The target is a YraN family protein from Thermosynechococcus.

Target sequence: MRHVGDRGEAVVAAWLQTQRCQILAQNWSCPWGELDIVACDSEGAVHFVEVKTRRSHNWDSDGLGAISPSKQRRLILAAQAFLECQPQWQDRPCCFDVALVRYRAGTYRLHRYLEHAFTLDFTN

Starting minibinder sequence: SREERLLRRFLRQVKLMIRQAQGRILSIEREARRTGDLEEMRRKIEEVLRELAEAARRAFERYLRQL

Folding the sequences together gives this model.
């Protein structure tokens, strides 16, 4: 039985499919963290997509500042676990992305999609 | 052993850094095909490579300090 993510995640997954991406997983979890959406693009790269939903109409351009160092660490560990469990994907190029979703009056809409939201550094 | 765990951790970190660098380069090439701006593509790829080398060096130094 697949897990139903929130409607923001569903909007992003649908949008990724219009971009010719294959959805590999949604709400994938391990002991160290969770991955909202994992997708493979048409060039074979694996995207780990964090979905952030906001109700505020006040969007600034600093969407990258919304992923804390501790959240980044959990995403990295979960991505490593995912790849180790998935031999067919483990040697693919990868990206860590953020999808910004606006919720307003019961409607979820993709506001902005940010590829390469942070650079891996393993600072612990 | 402890030393083997430390080496494997370091290698896993570098492996993921390389995959991310590959993903960044693919994105840069895709953008350059749209814009035709090969000079910007070269500059961005060189930056990715410098960042990768620096991150890998820092990870290696941390590994050595833990031995």
């Amino acid at each position: 039985m697949r897990h139903v993510g929130d409607r923001g995640e569903a909007v992003v997954a649908a949008w990724l499919q219009t971009q010719r991406c294959q959805i590999l997983a949604q709400n994938w979890s391990c002991p160290w963290g969770e991955l909202d959406i994992v997708a493979c693009d048409s060039e074979g790269a694996v995207h780990f997509v964090e979905v952030k939903t906001r109700r505020s109409h006040n969007w600034d351009s600093d969407g990258l500042g919304a992923i804390s160092p501790s959240k980044q660490r959990r995403l990295i560990l979960a991505a490593q676990a995912f790849l180790e469990c998935q031999p067919q994907w483990q040697d693919r190029p990868c990206c860590f992305d953020v999808a910004l979703v606006r919720y307003r009056a019961g409607t979820y809409r993709l506001h902005r999609y940010l590829e390469h939201a942070f650079t891996l550094d393993f600072t612990n | 052993s402890r030393e083997e765990r430390l080496l494997r951790r370091f290698l896993r970190q570098v492996k993921l850094m390389i995959r991310q660098a590959q993903g960044r380069i693919l994105s840069i090439e895709r953008e350059a095909r749209r814009t035709g701006d090969l000079e910007e593509m070269r500059r961005k790829i060189e930056e990715v490579l410098r960042e990768l080398a620096e991150a890998a060096r820092r990870a290696f130094e941390r590994y050595l300090r833990q031995l």

All structures and binding effects described here are computed predictions, not measurements.

The first design combines Arg12Ala and Leu26Arg, both in the binder's first helix, and the pair is predicted to impair binding. Arg12 forms a salt bridge with target Glu84, whereas alanine only grazes target Gln80. Arg26 keeps the leucine's contact with target Pro93 and adds a salt bridge and a backbone hydrogen bond to target Glu43. The new pairing may not repay the lost one, though neither swap is tested alone. The starting sequence remains the current lead.

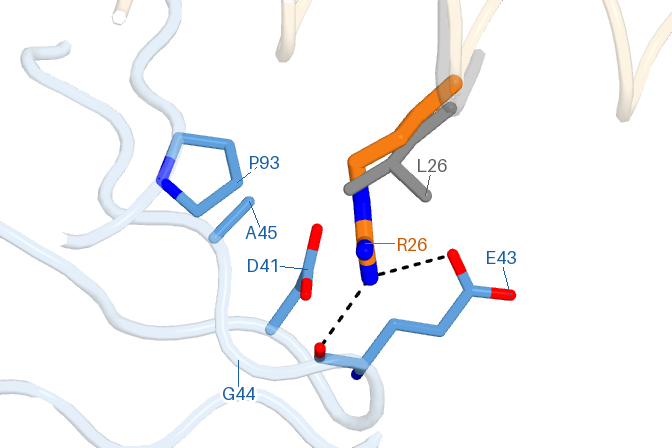
Leu26Arg beside target Glu43 and Pro93, with the old side chain in gray, the new one in orange and target residues in blue. Only one of the repeated predictions is pictured each time, with dashes for its possible hydrogen bonds; a bond that most other predictions lack is treated as absent in the text.

The Leu26Phe and Arg58Leu variant probably binds much less strongly, according to the prediction. Phe26 rests on target Pro93 as leucine does, and Leu58, in the second helix, trades a faint contact with target Asp121 for packing against Thr123. Elsewhere, binder Leu16 loses target Phe122 and binder Gln20 loses target His116. The larger ring may shift the helix, but the cause could lie with either swap.

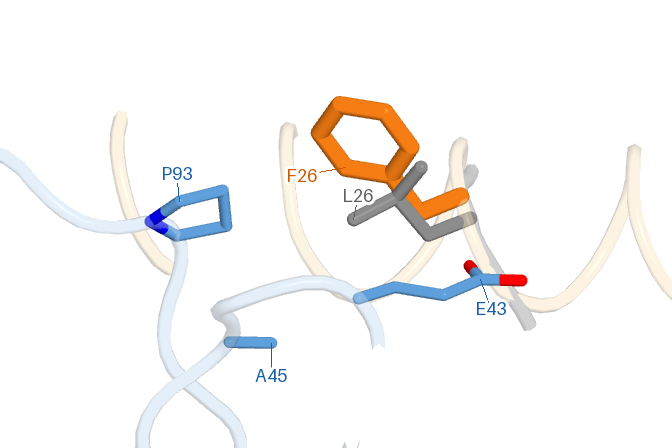
Leu26Phe with target Glu43, Ala45 and Pro93.

For Arg9Ala with Leu16Phe, both in the first helix, computed affinity is lower than that of the current lead. Alanine gives up only a marginal contact with target Asn124. Leu16 lies against target Gln80, Leu120 and Phe122, and phenylalanine leaves Leu120 to reach Ile76, Leu83, Cys94 and Phe96. Binder Met17 and Gln20 lose contacts too, so the ring may fit this hydrophobic patch only at its neighbors' expense.

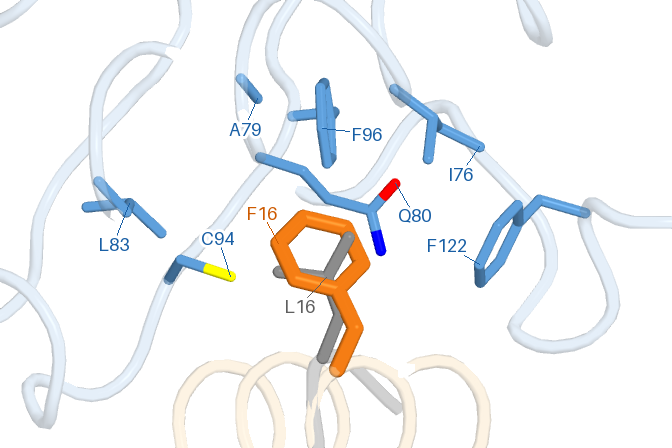
Leu16Phe among target Ile76, Gln80, Leu83, Cys94, Phe96 and Phe122.

Predicted affinity after Gln13Asn and Ala59Glu stands above that of the current lead. In the first helix, the shorter amide of Asn13 stays against target Phe122 and gains a hydrogen bond to Gln80, which binder Arg12 now also leans on. In the second helix, Glu59 skims target Phe122 and Thr123, where alanine has no lasting contact. The new hydrogen bond is a plausible cause, although the swaps are not separated. Both carry forward in the new lead.

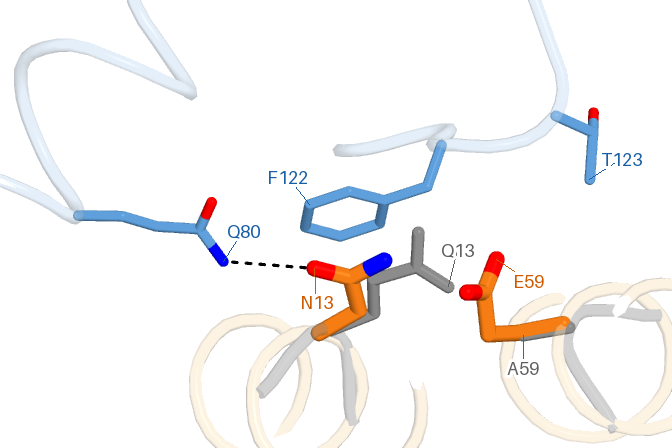
Gln13Asn and Ala59Glu with target Gln80, Phe122 and Thr123.

If Met17Gln and Arg62Glu are introduced, binding is expected to weaken. Gln17, in the first helix, touches target Leu120 and Phe122 just as methionine does, but a polar amide is probably a poorer partner for those hydrophobic side chains. Glu62, in the second helix, loses the arginine's light contact with target Phe122 and Thr123 and reverses its charge. Either change could contribute.

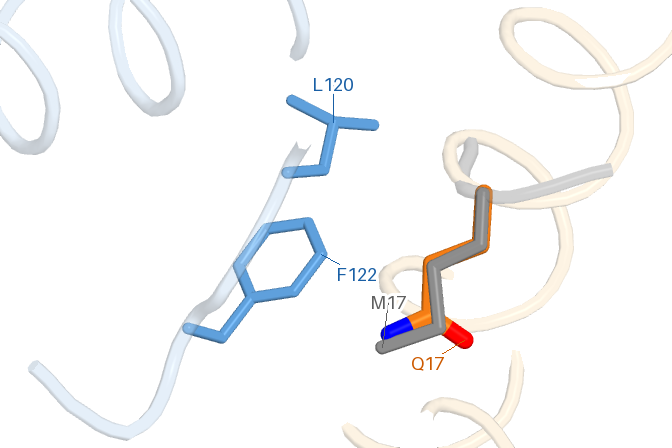
Met17Gln against target Leu120 and Phe122.

Arg19His appears to have little effect on predicted binding. From the first helix, Arg19 hydrogen-bonds to the backbone of target Gln90 and lies along Asp91 and Cys94. Histidine gives up the Gln90 bond and settles against target Asp91 and Arg92, while the backbone-to-backbone hydrogen bond with Cys94 survives. This loop evidently does not require arginine. The current lead is kept.

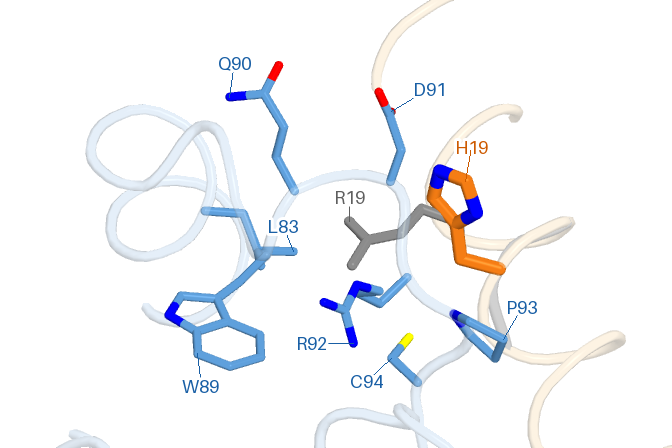
Arg19His beside target Gln90, Asp91, Arg92 and Cys94.

The Met17Leu and Arg19Trp variant is predicted to bind far less strongly. The complex cannot be modelled reliably, so there are no new contacts to interpret. Leucine is a conservative replacement for the methionine facing target Leu120 and Phe122. A bulky indole beside target Gln90 and Asp91 seems the likelier problem, but this design alone cannot show that.

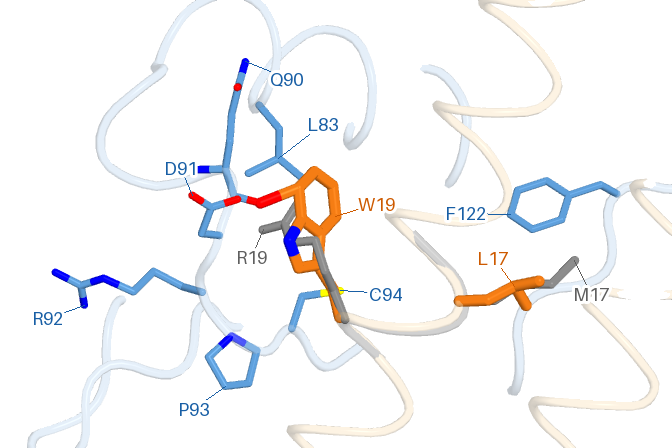
Arg19Trp and Met17Leu near target Gln90, Asp91, Cys94 and Phe122.

For Arg24Glu, in the first helix, computed affinity is much lower than that of the current lead. Both side chains rest against target His116, so the contacts do not explain the drop. Charge might, since this face of the target carries Glu43, Glu115 and Asp121, and a carboxylate would suit it less well than arginine.

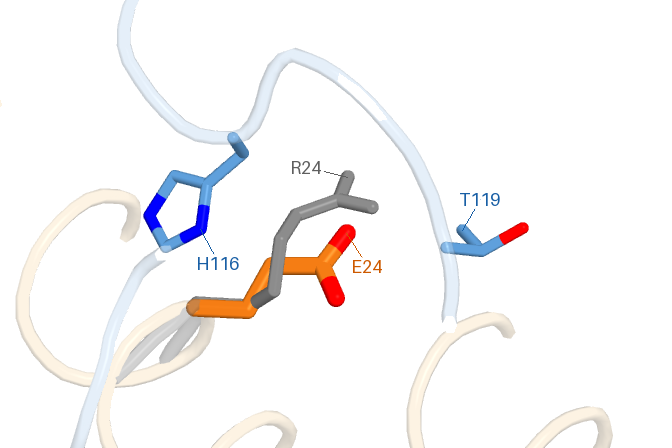
Arg24Glu next to target His116 and Thr119.

Predicted affinity after Arg19Pro stands far below that of the current lead. Proline keeps the packing and backbone bond with target Cys94 but loses Gln90 and Asp91. Binder Asn13 also loses its hydrogen bond to target Gln80, and binder Leu16 shifts from target Leu120 to Phe96. Proline lacks the backbone NH that a helix relies on, so it probably distorts the main binding helix.

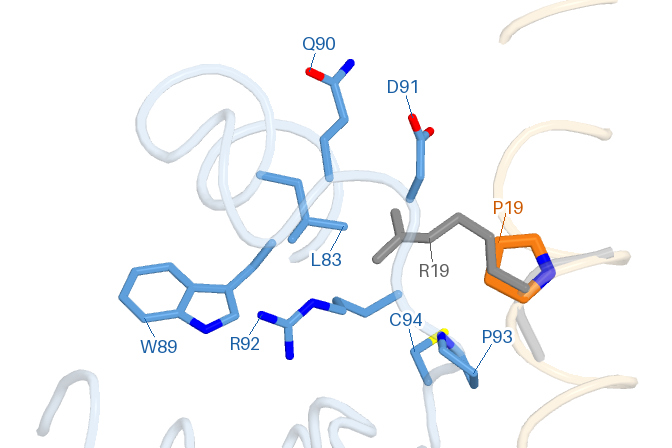
Arg19Pro beside target Gln90, Asp91 and Cys94.

If Lys15Gln and Arg58Phe are introduced, the prediction is that binding will weaken. Lys15, in the first helix, forms a salt bridge with target Asp91, and neutral glutamine finds no lasting partner. Phe58 settles against target Thr123, while binder Arg19 loses target Asp91 and binder Leu16 loses target Phe122. The missing salt bridge is a reasonable suspect, though each swap removes a positive charge near an acidic residue.

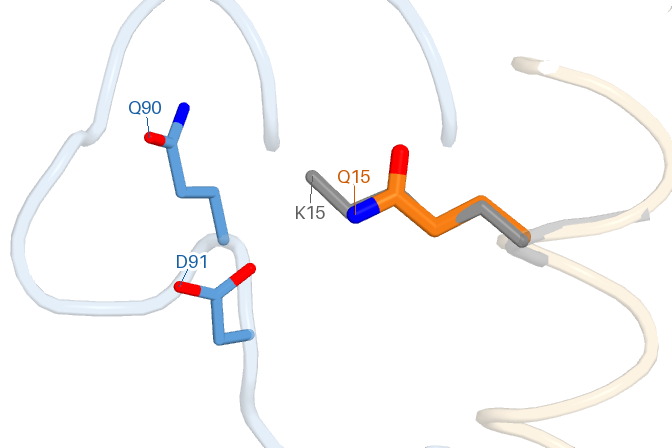
Lys15Gln near target Gln90 and Asp91.

Together, Asn13Ser and Leu26Ile appear to impair modelled binding severely. Serine still touches target Phe122 but no longer hydrogen-bonds to Gln80, perhaps because it is too short. Ile26 keeps the contact with target Pro93, while neighboring binder Ser27 moves its hydrogen bond from target Glu115 to His116. The lost Gln80 bond may matter, as may the lower helix propensity of β-branched isoleucine.

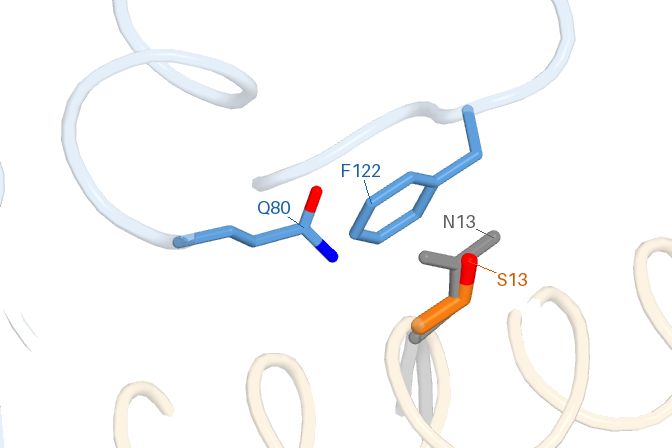
Asn13Ser with target Gln80 and Phe122.

The Gly23Tyr and Arg58Ser variant probably binds less strongly in the model. Gly23, in the first helix, sits close to target Pro93, Cys94, Cys95 and His116. Tyrosine presses against these, reaches Ala45 and His47, and hydrogen-bonds to Glu115, while Ser58 merely brushes target Phe122. Binder Asn13 and Leu16 both lose Phe122, suggesting that the added bulk displaces the helix, although the loss of Arg58 may contribute.

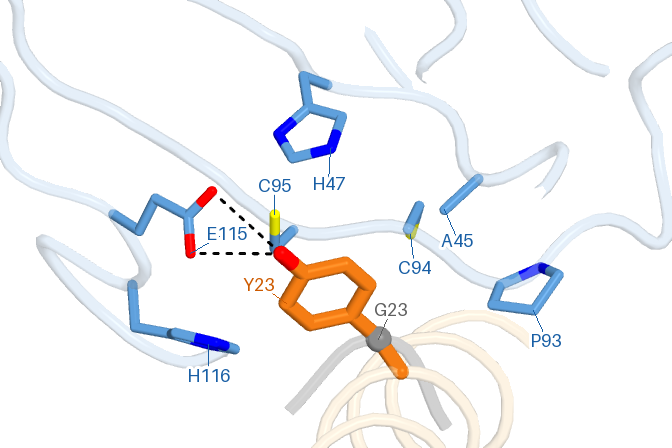
Gly23Tyr among target Ala45, His47, Pro93, Cys95, Glu115 and His116.

For Arg19Gln, computed affinity is higher than that of the current lead. Glutamine keeps the hydrogen bond to the backbone of target Gln90 and the contacts with Asp91 and Cys94, and it adds a hydrogen bond to the backbone of Arg92. Its compact amide, able to both donate and accept, seems to match the loop's exposed backbone better than arginine or histidine. This design becomes the current lead.

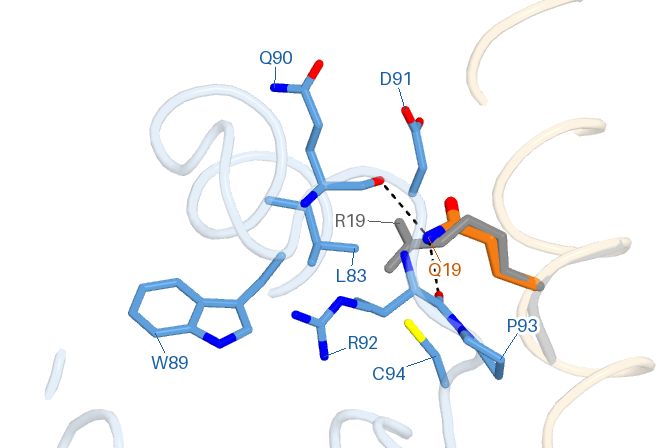
Arg19Gln beside target Gln90, Asp91, Arg92 and Cys94.

Predicted affinity after Leu16Trp and Arg24Gln stands far below that of the current lead. Tryptophan leaves target Leu120 and pushes toward Ala79, Leu83, Cys94 and Phe96. Binder Arg12 loses its salt bridge with target Glu84, and binder Asn13 its hydrogen bond to target Gln80. Gln24 still lies against target His116 but lacks the arginine's charge. Both crowding and charge are possible causes.

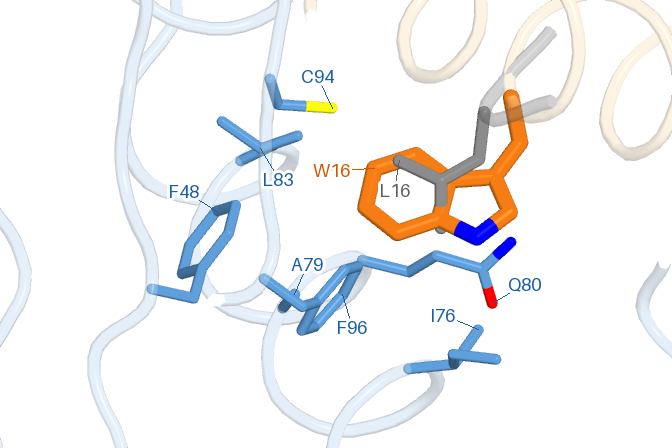
Leu16Trp among target Ala79, Gln80, Leu83, Cys94 and Phe96.

If Leu16Trp is introduced alone, binding is expected to weaken sharply. The indole again spreads over the target's hydrophobic patch, here including Ile76 and Phe122. Binder Arg12 and Asn13 lose their contacts with target Gln80, and binder Gln19 loses its packing against target Cys94. Tryptophan is therefore enough for a large predicted loss, leaving the effect of Arg24Gln unknown. Like phenylalanine, it seems too large to sit here without unseating its neighbors.

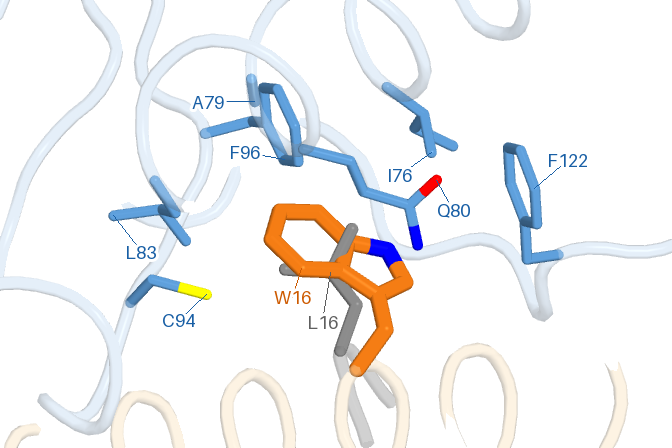
Leu16Trp among target Ile76, Gln80, Leu83, Phe96 and Phe122.

Met17Leu on its own appears to leave predicted binding about the same. Leucine keeps the methionine's contact with target Phe122 and also reaches Leu120, while binder Gln20 loses its hydrogen bond to the Leu120 backbone. Either hydrophobic side chain seems to serve, which points to tryptophan as the trouble in the earlier pairing with Arg19Trp. The current lead keeps Met17.

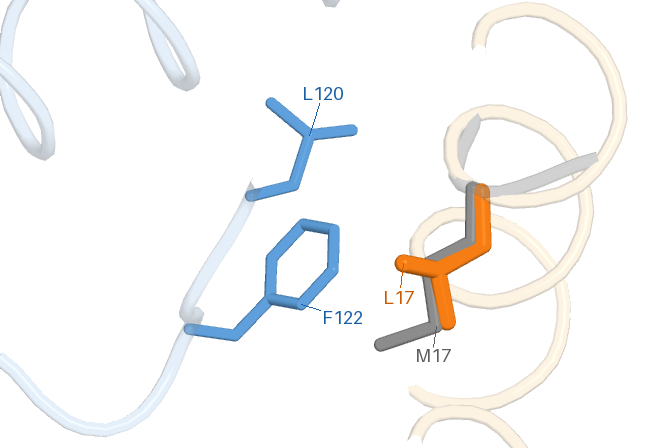
Met17Leu against target Leu120 and Phe122.

The Arg8Ala variant is predicted to bind about as strongly as the current lead. Neither residue makes a lasting contact with the target from this early position in the first helix, and alanine suits a helix well, so little change is unsurprising. The swap is not carried forward.

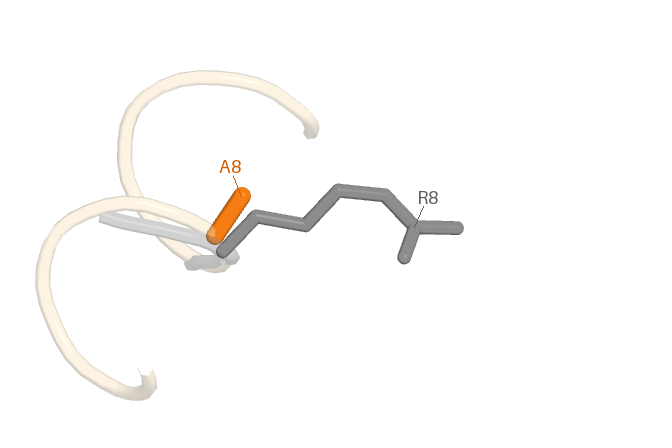
Arg8Ala, with no target residue close enough to be drawn.

For Met17Leu with Gln20Val, computed affinity is higher than that of the current lead. Gln20 hydrogen-bonds to the backbone of target Phe118 and Leu120. Valine gives up those bonds and nestles against target Cys94, Phe96 and Leu120, while Leu17 covers Leu120 and Phe122. Since Met17Leu alone changes little, the gain probably comes from valine, or from the pair together, burying hydrophobic surface. Both swaps enter the new lead.

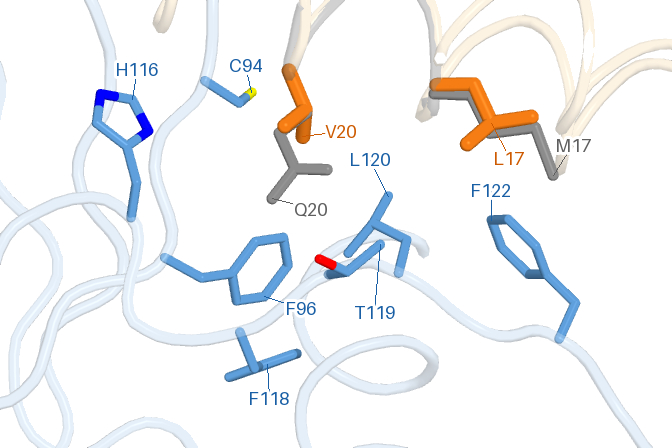
Gln20Val and Met17Leu with target Cys94, Phe96, Leu120 and Phe122.

Predicted affinity after Gly23Ile and Arg62His stands far below that of the current lead. No dependable binding arrangement emerges, so the new contacts are unknown. Arg62 only skims target Phe122 and Thr123, whereas Gly23 lies where the helix passes close to target Pro93, Cys94, Cys95 and His116. A branched side chain may not fit there, in keeping with the tyrosine design, though neither swap at position 23 is tested alone.

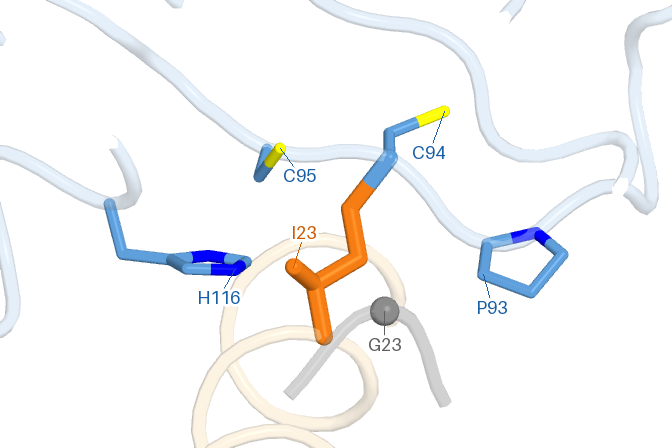
Gly23Ile near target Pro93, Cys94, Cys95 and His116.

The best design overall carries Gln13Asn, Met17Leu, Arg19Gln, Gln20Val and Ala59Glu. It is predicted to bind far better than the starting sequence, and its interface is modelled with confidence.

Final sequence: SREERLLRRFLRNVKLLIQVAQGRILSIEREARRTGDLEEMRRKIEEVLRELAEAARREFERYLRQL

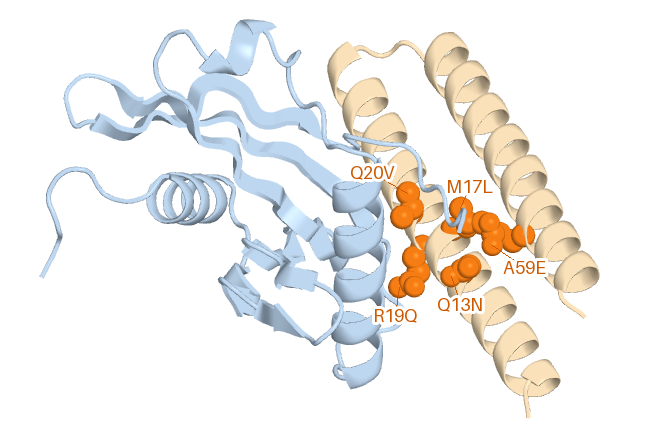
The whole final complex, with the target in pale blue, the binder in pale orange and the side chains that differ from the start as orange spheres.

The predictions favor a binder whose first helix carries the interface, with modest aliphatic side chains at its center. Leu16, Leu17 and Val20 together cover target Cys94, Phe96, Leu120 and Phe122, and methionine also serves at position 17. Short amides suit the edges, with binder Asn13 bonding to target Gln80 and binder Gln19 to the backbone of target Gln90 and Arg92.

The favored designs also keep positive charge facing the target's acidic residues: binder Lys15 at target Asp91, and binder Arg30 and Arg33 at target Glu43, with Arg30 also reaching Glu115. They retain Arg24 against target His116, Leu26 against target Pro93 and glycine at position 23. The second helix touches the target only lightly, yet every design replacing Arg58 or Arg62 fares worse, always alongside another swap.

The predictions most clearly disfavor tryptophan at binder position 16, proline at 19 and glutamate at 24. With less certainty, they also disfavor phenylalanine at 16, tryptophan at 19 and bulk at 23. Large side chains that touch more of this target tend to cost contacts elsewhere along the helix.